# Changes to a minibinder against a Phenylobacterium nuclear transport factor 2 family protein

The target was a nuclear transport factor 2 family protein from Phenylobacterium.

Target sequence: MRRFILGAALALGCAMPAVAADAEDAAIVAQIERFFGAMRAQDTATLKAILVDDAALTAQRVRPEGVQLRRYVGREWADSVGGQPGLDERVWDPLVMRRGPMAVVWAPYEFRLNGKTTHCGIDVFDMVKIEGAWRIAHLMWTQEPDGCAELKAPPKKR

Starting binder sequence: RKEEIKKALEEIKKQFPDEDKKEIAESIIKNADNFKNADEVPIIGFQVLGDEAEKLKKIYEKYLE

Backbone model:
Amino acid sequence: MRRFILGAALALGCAMPAVAADAEDAAIVAQIERFFGAMRAQDTATLKAILVDDAALTAQRVRPEGVQLRRYVGREWADSVGGQPGLDERVWDPLVMRRGPMAVVWAPYEFRLNGKTTHCGIDVFDMVKIEGAWRIAHLMWTQEPDGCAELKAPPKKR
Amino acid sequence: RKEEIKKALEEIKKQFPDEDKKEIAESIIKNADNFKNADEVPIIGFQVLGDEAEKLKKIYEKYLE
């Protein structure tokens, strides 16, 4: 029995956009995981290839006295991060919001150096699809040294 | 170059009394040859050390530039 024959054969053309939408979200998440894999591997060339050429990165370190901002040129950030072995950044429960060639991904993350957690936070990826590949146009994140327990707690029902 | 890194590591022991932050700073300096210049130090350093990244940059500048 064919599941997609509800009503009429004319519905076949409409199923393709829904399959493409699922595939696009998966492709976006896969690029983000490839980015973290490149960090773990010190693969600076891959970090730069996923970042657009003019990518900007914004760190927000959260402290009791307020937020401290640092802004980087993406290529310079990639050189520094790619020079350091032992980095391991992982996200969970990424939320993808997509419209055409634009996506925003919100994800809690944990950052480790040599197997030891240094902090957690929220990553916000501004993604753009260029020549068939999703790339990072802007990455903003919080650095929350005391935030890991709260961020790892189960989400409250809205 | 090994001697300069050794001297920078000795300085880290003096300036980072917190054991966790000392280990982080030492990991960065042990891999200093992967950096093009001192300005790369506070980029990864801010991520993992916060404000103490500037202290590490100065140690890099003193011994490794």
């Amino acid at each position: 029995m064919r599941r997609f024959i509800l009503g009429a054969a004319l519905a076949l053309g409409c199923a393709m956009p829904a399959v493409a939408a699922d595939a696009e979200d998966a492709a976006i998440v896969a690029q983000i995981e490839r980015f973290f894999g490149a960090m773990r591997a010190q693969d600076t060339a891959t970090l730069k290839a996923i970042l657009v050429d003019d990518a900007a990165l914004t760190a927000q370190r959260v402290r009791p006295e307020g937020v401290q901002l640092r802004r980087y040129v993406g290529r310079e950030w990639a050189d520094s991060v790619g020079g350091q072995p032992g980095l391991d950044e992982r996200v969970w429960d990424p939320l993808v919001m997509r419209r055409g060639p634009m996506a925003v991904v919100w994800a809690p993350y944990e950052f480790r150096l040599n197997g030891k957690t240094t902090h957690c936070g929220i990553d916000v990826f501004d993604m753009v699809k260029i020549e068939g590949a999703w790339r990072i146009a802007h990455l903003m994140w919080t650095q929350e040294p005391d935030g890991c327990a709260e961020l790892k707690a189960p989400p409250k029902k809205r | 170059r090994k001697e300069e890194i050794k001297k920078a590591l000795e300085e880290i022991k003096k300036q980072f009394p917190d054991e966790d932050k000392k280990e982080i700073a030492e990991s960065i300096i042990k891999n200093a040859d992967n950096f093009k210049n001192a300005d790369e130090v506070p980029i990864i350093g801010f991520q993992v050390l916060g404000d103490e990244a500037e202290k590490l940059k100065k140690i890099y500048e003193k011994y490794l530039e």

Every structure and binding outcome here was predicted by computation, and none was measured.

## Round 1

Changing binder asparagine 31 to histidine and glycine 50 to glutamine gave a design predicted to bind far more weakly than the starting binder, which stayed the reference.

His31, in the second helix, rested on the target's Pro85 as asparagine had. Gln50 pressed against target Arg61 and Pro145 from a loop where glycine had only grazed Arg61. Binder Asp51 gained a salt bridge to Arg61 but lost its hydrogen bond to target Gln68, and binder Phe46 lost its backbone bond to Arg61. The loop may need glycine's flexibility, though neither change was tested alone.

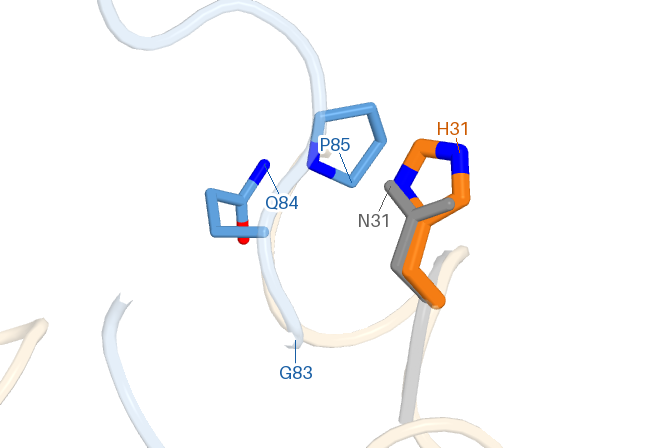
Asparagine 31 to histidine near target Gly83, Gln84 and Pro85, with the old side chain gray, the new one orange and target residues blue. Throughout, dashed lines are the polar contacts of just the one model drawn; some don't hold up in repeat predictions, and the text doesn't count them.

## Round 2

With aspartate 51 changed to glutamate and glutamate 54 to aspartate, the binder was predicted to bind more tightly. This design became the reference.

Both positions lay in the fourth helix. The longer Glu51 kept the hydrogen bond to target Gln68 and added packing against it, although aspartate's salt bridge to target Arg63 was absent from this model. Asp54 paired with target Arg70, where glutamate had made no lasting contact. Both charges stayed the same, so a better match of side-chain length was a plausible cause, at either position or both.

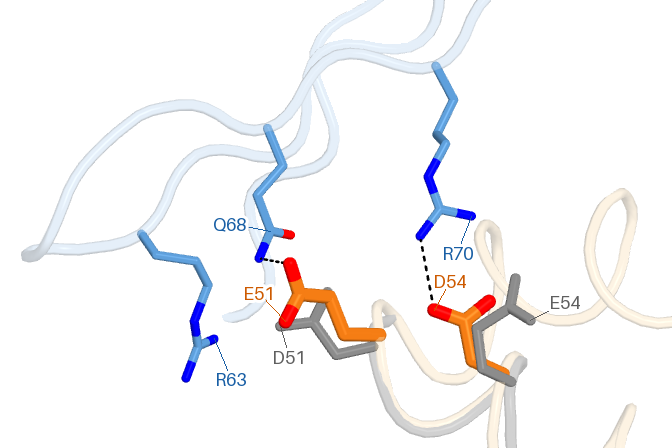
Aspartate 51 to glutamate and glutamate 54 to aspartate, with target Arg63, Gln68 and Arg70.

## Round 3

Lysine 36 to phenylalanine was predicted to make the binder bind much worse than the reference, and the change was dropped.

From the loop between the second and third helices, lysine had formed a salt bridge with target Asp79. An aromatic ring cannot supply that charge and may also have disturbed the loop. The variant could not be placed reliably on the target, so the cause remained uncertain.

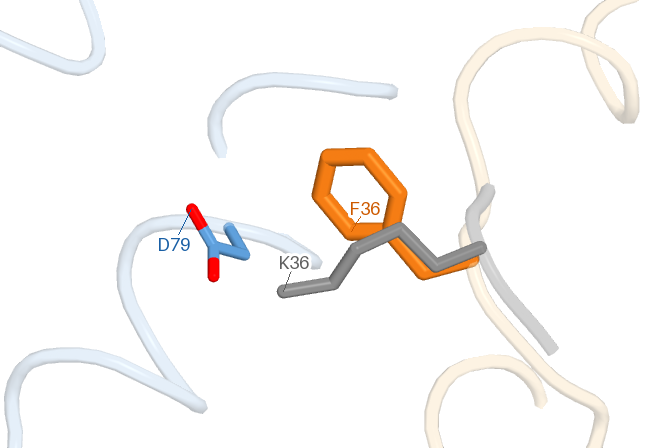
Lysine 36 to phenylalanine beside target Asp79, with the variant laid onto the earlier design's pose.

## Round 4

Isoleucine 44 to tyrosine came together with glutamate 51 to serine. The pair was predicted to bind far more weakly and was discarded.

Ile44, in the third helix, had packed against target Gln84 and Leu87, with its backbone hydrogen-bonded to target Ser80. Glu51 had engaged target Gln68. Tyrosine may have been too bulky, or serine too short, but the variant had no trustworthy bound arrangement from which to judge.

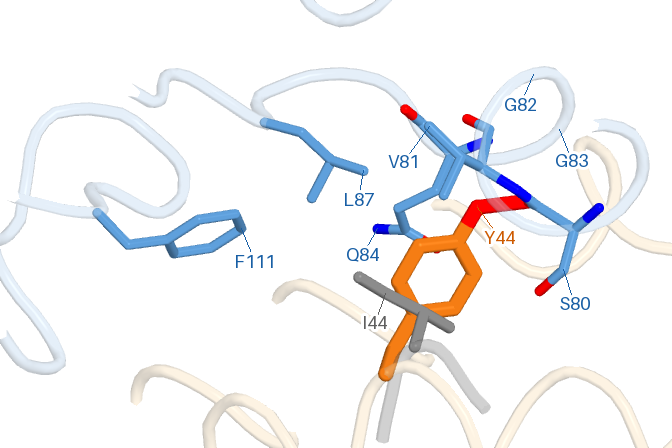
Isoleucine 44 to tyrosine among target Ser80, Val81, Gln84, Leu87 and Phe111.

## Round 5

After glutamine 47 to methionine and glutamate 51 to aspartate, the design was predicted to bind much worse, so the reference stood.

Gln47, in the third helix, had lain against target Phe111, His119 and Trp141 while hydrogen-bonding to His119, Trp141 and Gln143. Methionine retained the Phe111 and Trp141 packing and the backbone bond to His119, but none of the side-chain bonds. Asp51 exchanged target Gln68 for a salt bridge with Arg63, and binder Ile44 lost its backbone bond to target Ser80. The site around position 47 probably preferred an amide, although reversing the earlier change at 51 could also have cost something.

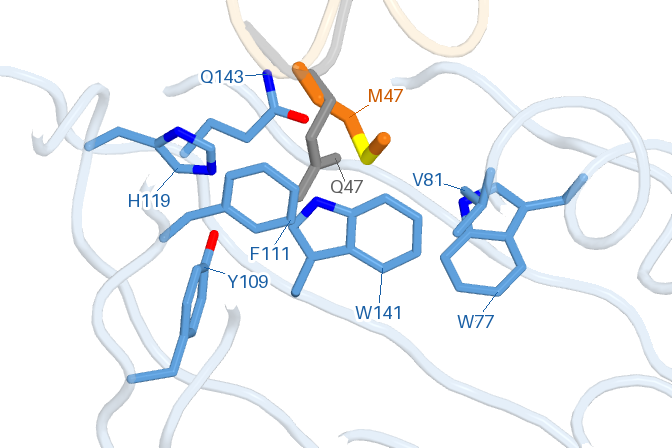
Glutamine 47 to methionine, with target Trp77, Phe111, His119, Trp141 and Gln143.

## Round 6

A variant carrying phenylalanine 35 to leucine and glutamate 40 to proline was predicted to bind far more weakly. Neither change was kept.

The smaller Leu35, in the loop, still touched target Gly83 but no longer Ser80. Pro40, in the third helix, only brushed Ser80, losing glutamate's packing on target Asp79 and Ser80 and its backbone bond to Ser80. Binder Ala38 picked up contacts there, while binder Asn34 and Lys36 let go of Gly83 and Asp79, respectively. The whole segment seemed to have shifted, whether from proline's rigid backbone or the missing aromatic ring.

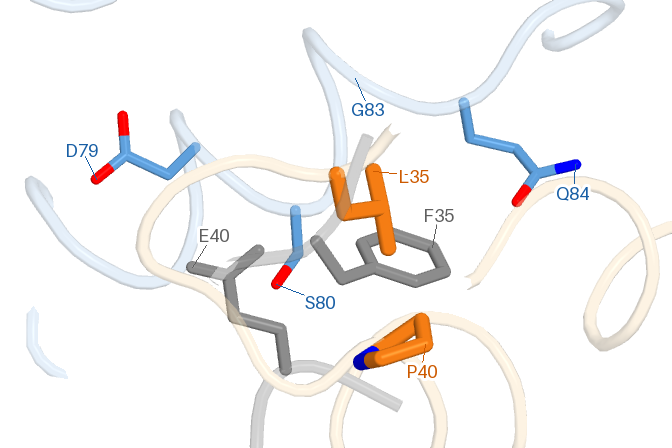
Phenylalanine 35 to leucine and glutamate 40 to proline, with target Asp79, Ser80, Gly83 and Gln84.

## Round 7

When proline 42 was changed to glycine, the binder was predicted to bind better. The new reference therefore carried Gly42, Glu51 and Asp54.

Proline, in the third helix, had only skimmed target Arg70 and Tyr72, and glycine made no stable contact. Binder Phe35 gained packing against target Gln84, but the contacts explained little. Removing the proline ring may have let this helix settle more comfortably against the target.

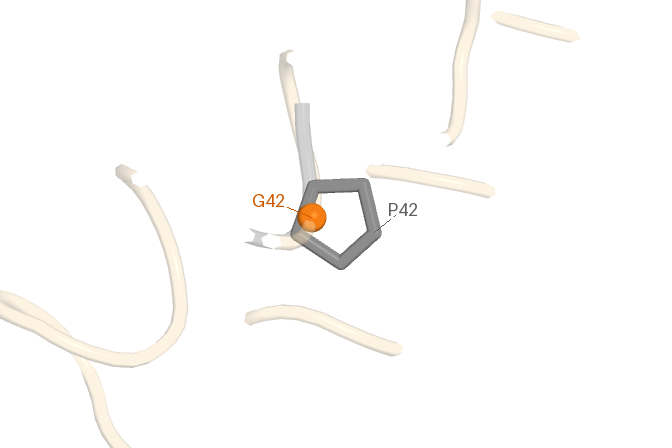
Proline 42 to glycine, with no target residue near enough to be drawn.

## Round 8

Glutamate 40 to arginine left the binder predicted to bind about as tightly as the reference, and it was not adopted.

Glutamate had sat close to the like charge of target Asp79. Arginine turned that into a salt bridge, added packing on target Glu76 and kept the backbone bond to Ser80. Elsewhere, binder Gln47 lost its side-chain hydrogen bonds. That loss may have offset the gain, or charge at position 40 may simply have mattered little.

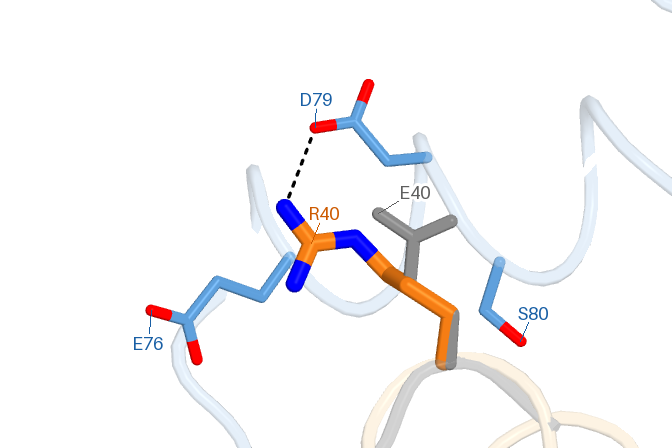
Glutamate 40 to arginine beside target Glu76, Asp79 and Ser80.

## Round 9

Changing isoleucine 29 to leucine made no appreciable difference to predicted binding, and isoleucine stayed.

Neither side chain at this position in the second helix held a contact with the target. An exchange between similar hydrophobic residues away from the interface probably left the binding face undisturbed.

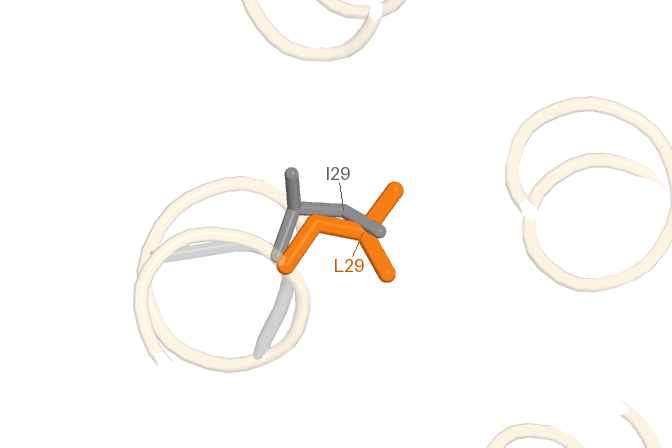
Isoleucine 29 to leucine, with no target residue within drawing range.

## Round 10

With glutamate 40 changed to lysine and leucine 49 to methionine, the design was predicted to bind about equally well. The reference was retained.

Lys40 formed a salt bridge with target Glu76 and preserved the packing on Asp79 and Ser80, along with the backbone bond. Met49, in the third helix, remained at the fringe of target Arg61, like leucine. Binder Gln47 traded its side-chain contacts with target His119 for a hydrogen bond to Trp77. Again, a design with an opposite charge facing the acidic patch brought no net benefit.

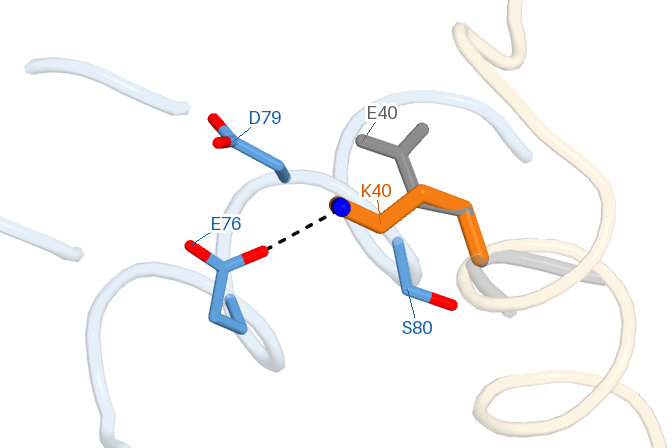
Glutamate 40 to lysine beside target Glu76, Asp79 and Ser80.

## Round 11

The binder was predicted to bind no better and no worse after glutamate 40 to isoleucine, so glutamate remained.

Isoleucine removed the like-charge pairing, packed on target Glu76, Asp79 and Ser80, and kept the backbone bond to Ser80. Since acidic, basic and hydrophobic residues fared alike, backbone placement appeared to matter more here than side-chain chemistry.

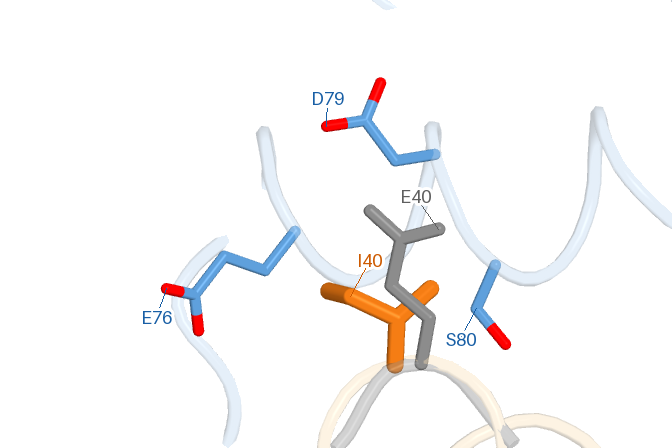
Glutamate 40 to isoleucine next to target Glu76, Asp79 and Ser80.

## Round 12

Phenylalanine 35 to tyrosine was predicted to bind much like the reference and was set aside.

Phenylalanine had rested on target Gly83 and Gln84. Tyrosine lay against Ser80 and Gly83 and hydrogen-bonded to Gln84, while binder Gln47 lost its side-chain bond to target His119. The loop seemed to accommodate either aromatic ring, with no evident reward for the hydroxyl.

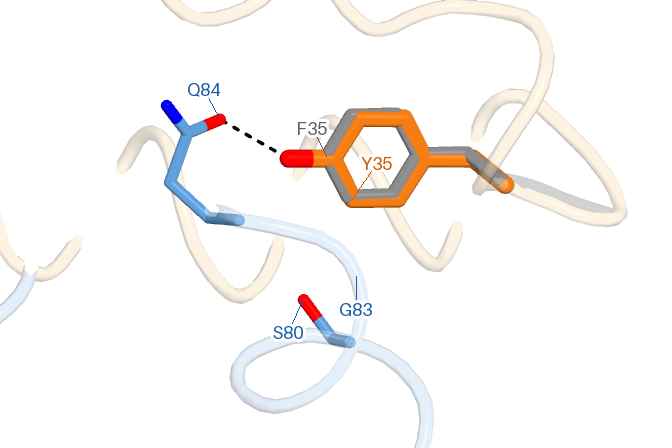
Phenylalanine 35 to tyrosine, with target Ser80, Gly83 and Gln84.

## Round 13

Serine 27 to asparagine, combined with phenylalanine 46 to isoleucine, yielded a design predicted to bind much more weakly. The reference was unchanged.

Asn27, in the second helix, kept serine's hydrogen bond to target Gln84 but not the one to Asn114. In the third helix, Phe46 had spread across target Ala59, Arg61, Gln68, Arg70 and Gln143. Isoleucine packed only on Arg70, and the backbone bond moved from Arg61 to Gln143. Binder Gln47 and Glu51 also lost bonds to target His119 and Gln68, respectively. A broad ring probably covered these strands better than a short branched chain, though the change at 27 may have contributed.

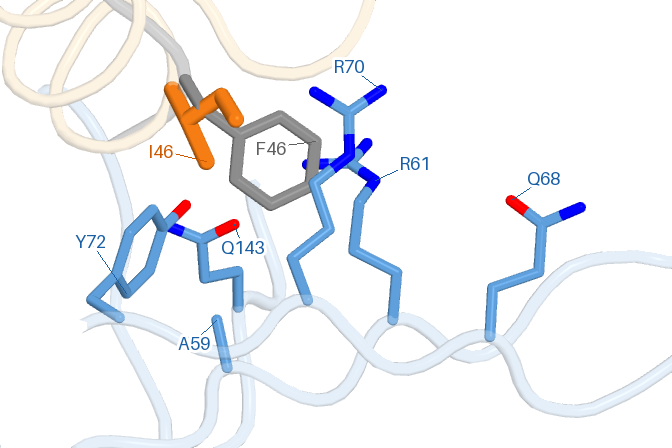
Phenylalanine 46 to isoleucine among target Ala59, Arg61, Gln68, Arg70 and Gln143.

## Round 14

Predicted binding held roughly level with isoleucine 44 changed to methionine, and the change was not carried forward.

Methionine preserved the backbone bond to target Ser80 and the packing on Gln84 and Leu87, and it also reached Val81. Binder Gln47 lost side-chain contacts with target His119 and its bond to Trp141. A flexible hydrophobic chain apparently filled this site adequately.

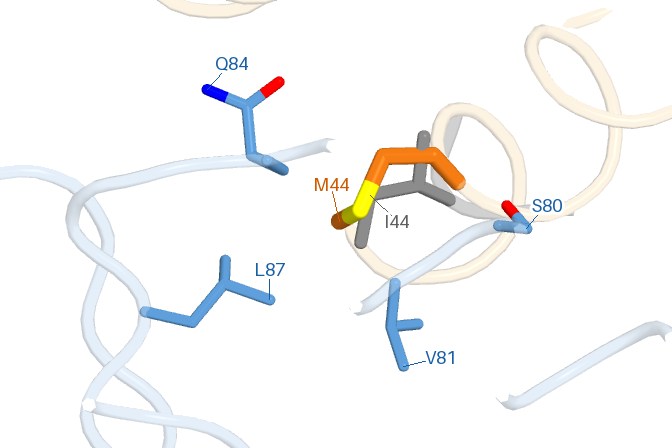
Isoleucine 44 to methionine, with target Ser80, Val81, Gln84 and Leu87.

## Round 15

Glutamate 23 to aspartate produced a binder predicted to bind about as well as the reference, which was kept.

The shorter side chain, in the second helix, gave up glutamate's salt bridge to target Lys116. That pairing seemed dispensable, perhaps because binder Asp20 engaged the same lysine.

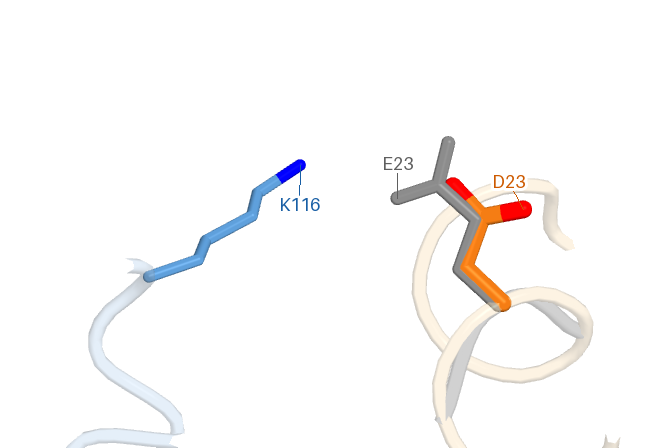
Glutamate 23 to aspartate near target Lys116.

## Round 16

With isoleucine 44 changed to serine, the design was predicted to bind worse, and isoleucine was retained.

Serine touched target Ser80 but lost the packing on Gln84 and Leu87. The backbone bonds from binder positions 40 and 44 to Ser80 both disappeared, as did the side-chain contacts of binder Gln47 with target His119. Set beside the tolerated methionine, this suggested that position 44 needed hydrophobic bulk to seat the third helix.

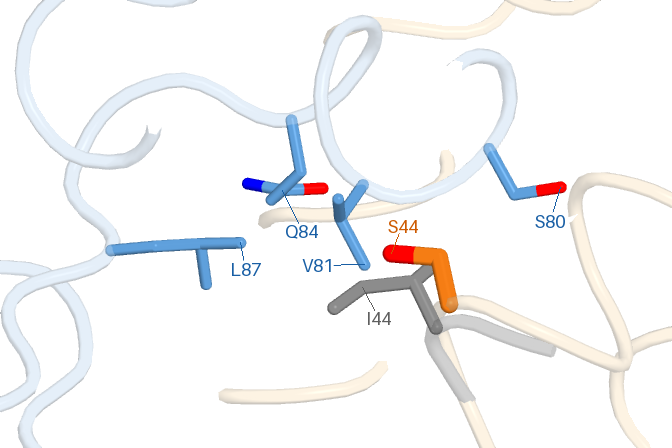
Isoleucine 44 to serine, with target Ser80, Val81, Gln84 and Leu87.

## Round 17

For glutamate 40 to glutamine, the prediction was essentially unchanged binding, and the reference stayed in place.

Glutamine removed the negative charge beside target Asp79 while keeping the packing on Asp79 and Ser80 and the backbone bond to Ser80. This close substitution supported the inference that the like-charge pairing cost little.

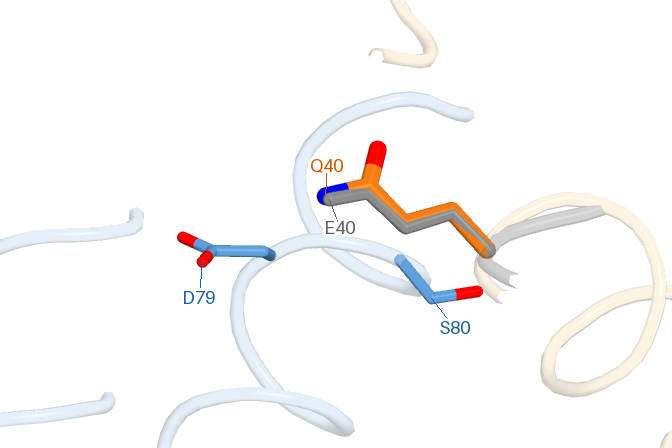
Glutamate 40 to glutamine beside target Asp79 and Ser80.

## The best design and what the target favored

The best design came from round 7 and was predicted to bind far more tightly than the starting binder. It carried proline 42 to glycine, aspartate 51 to glutamate and glutamate 54 to aspartate. In its confidently modelled interface, Glu51 contacted both target Arg63 and Gln68, while the salt bridges seen earlier from binder Asp54 and Lys36 were not among the steady contacts.

Final binder sequence: RKEEIKKALEEIKKQFPDEDKKEIAESIIKNADNFKNADEVGIIGFQVLGEEADKLKKIYEKYLE

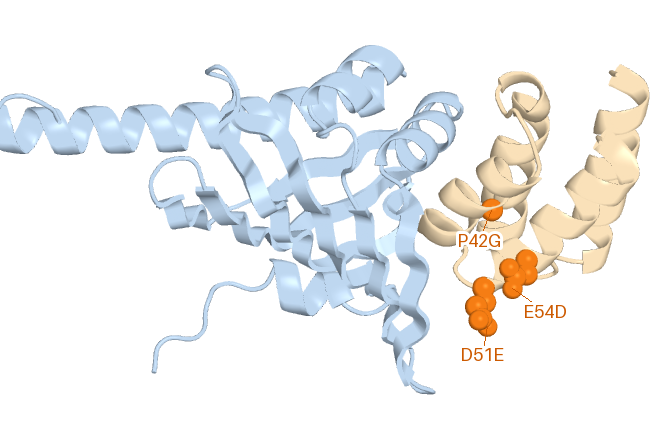
The final complex, with the target pale blue, the binder pale orange and side chains that differ from the start as orange spheres.

The predictions favored an interface centered on the binder's third helix. Position 44 needed a medium-sized hydrophobic side chain, isoleucine or methionine, against target Gln84 and Leu87, and position 42 did better as glycine than proline. Evidence from paired changes also favored an aromatic ring at 46 beside target Arg61 and Arg70, glutamine at 47 among target Phe111, His119 and Trp141, and glutamate at 51 with aspartate at 54. Binder Ile43 and Val48 supplied further packing but were never varied.

Toward the edges, the predictions favored lysine over phenylalanine at 36 and accepted either phenylalanine or tyrosine at 35. Position 40 tolerated charged, polar and hydrophobic residues that preserved its backbone bond to target Ser80, and added salt bridges there brought no advantage. The clearest changes to avoid were serine at 44 and phenylalanine at 36. Proline at 40, tyrosine at 44, isoleucine at 46, methionine at 47 and glutamine at 50 were also suspect, although each was tried only alongside another change.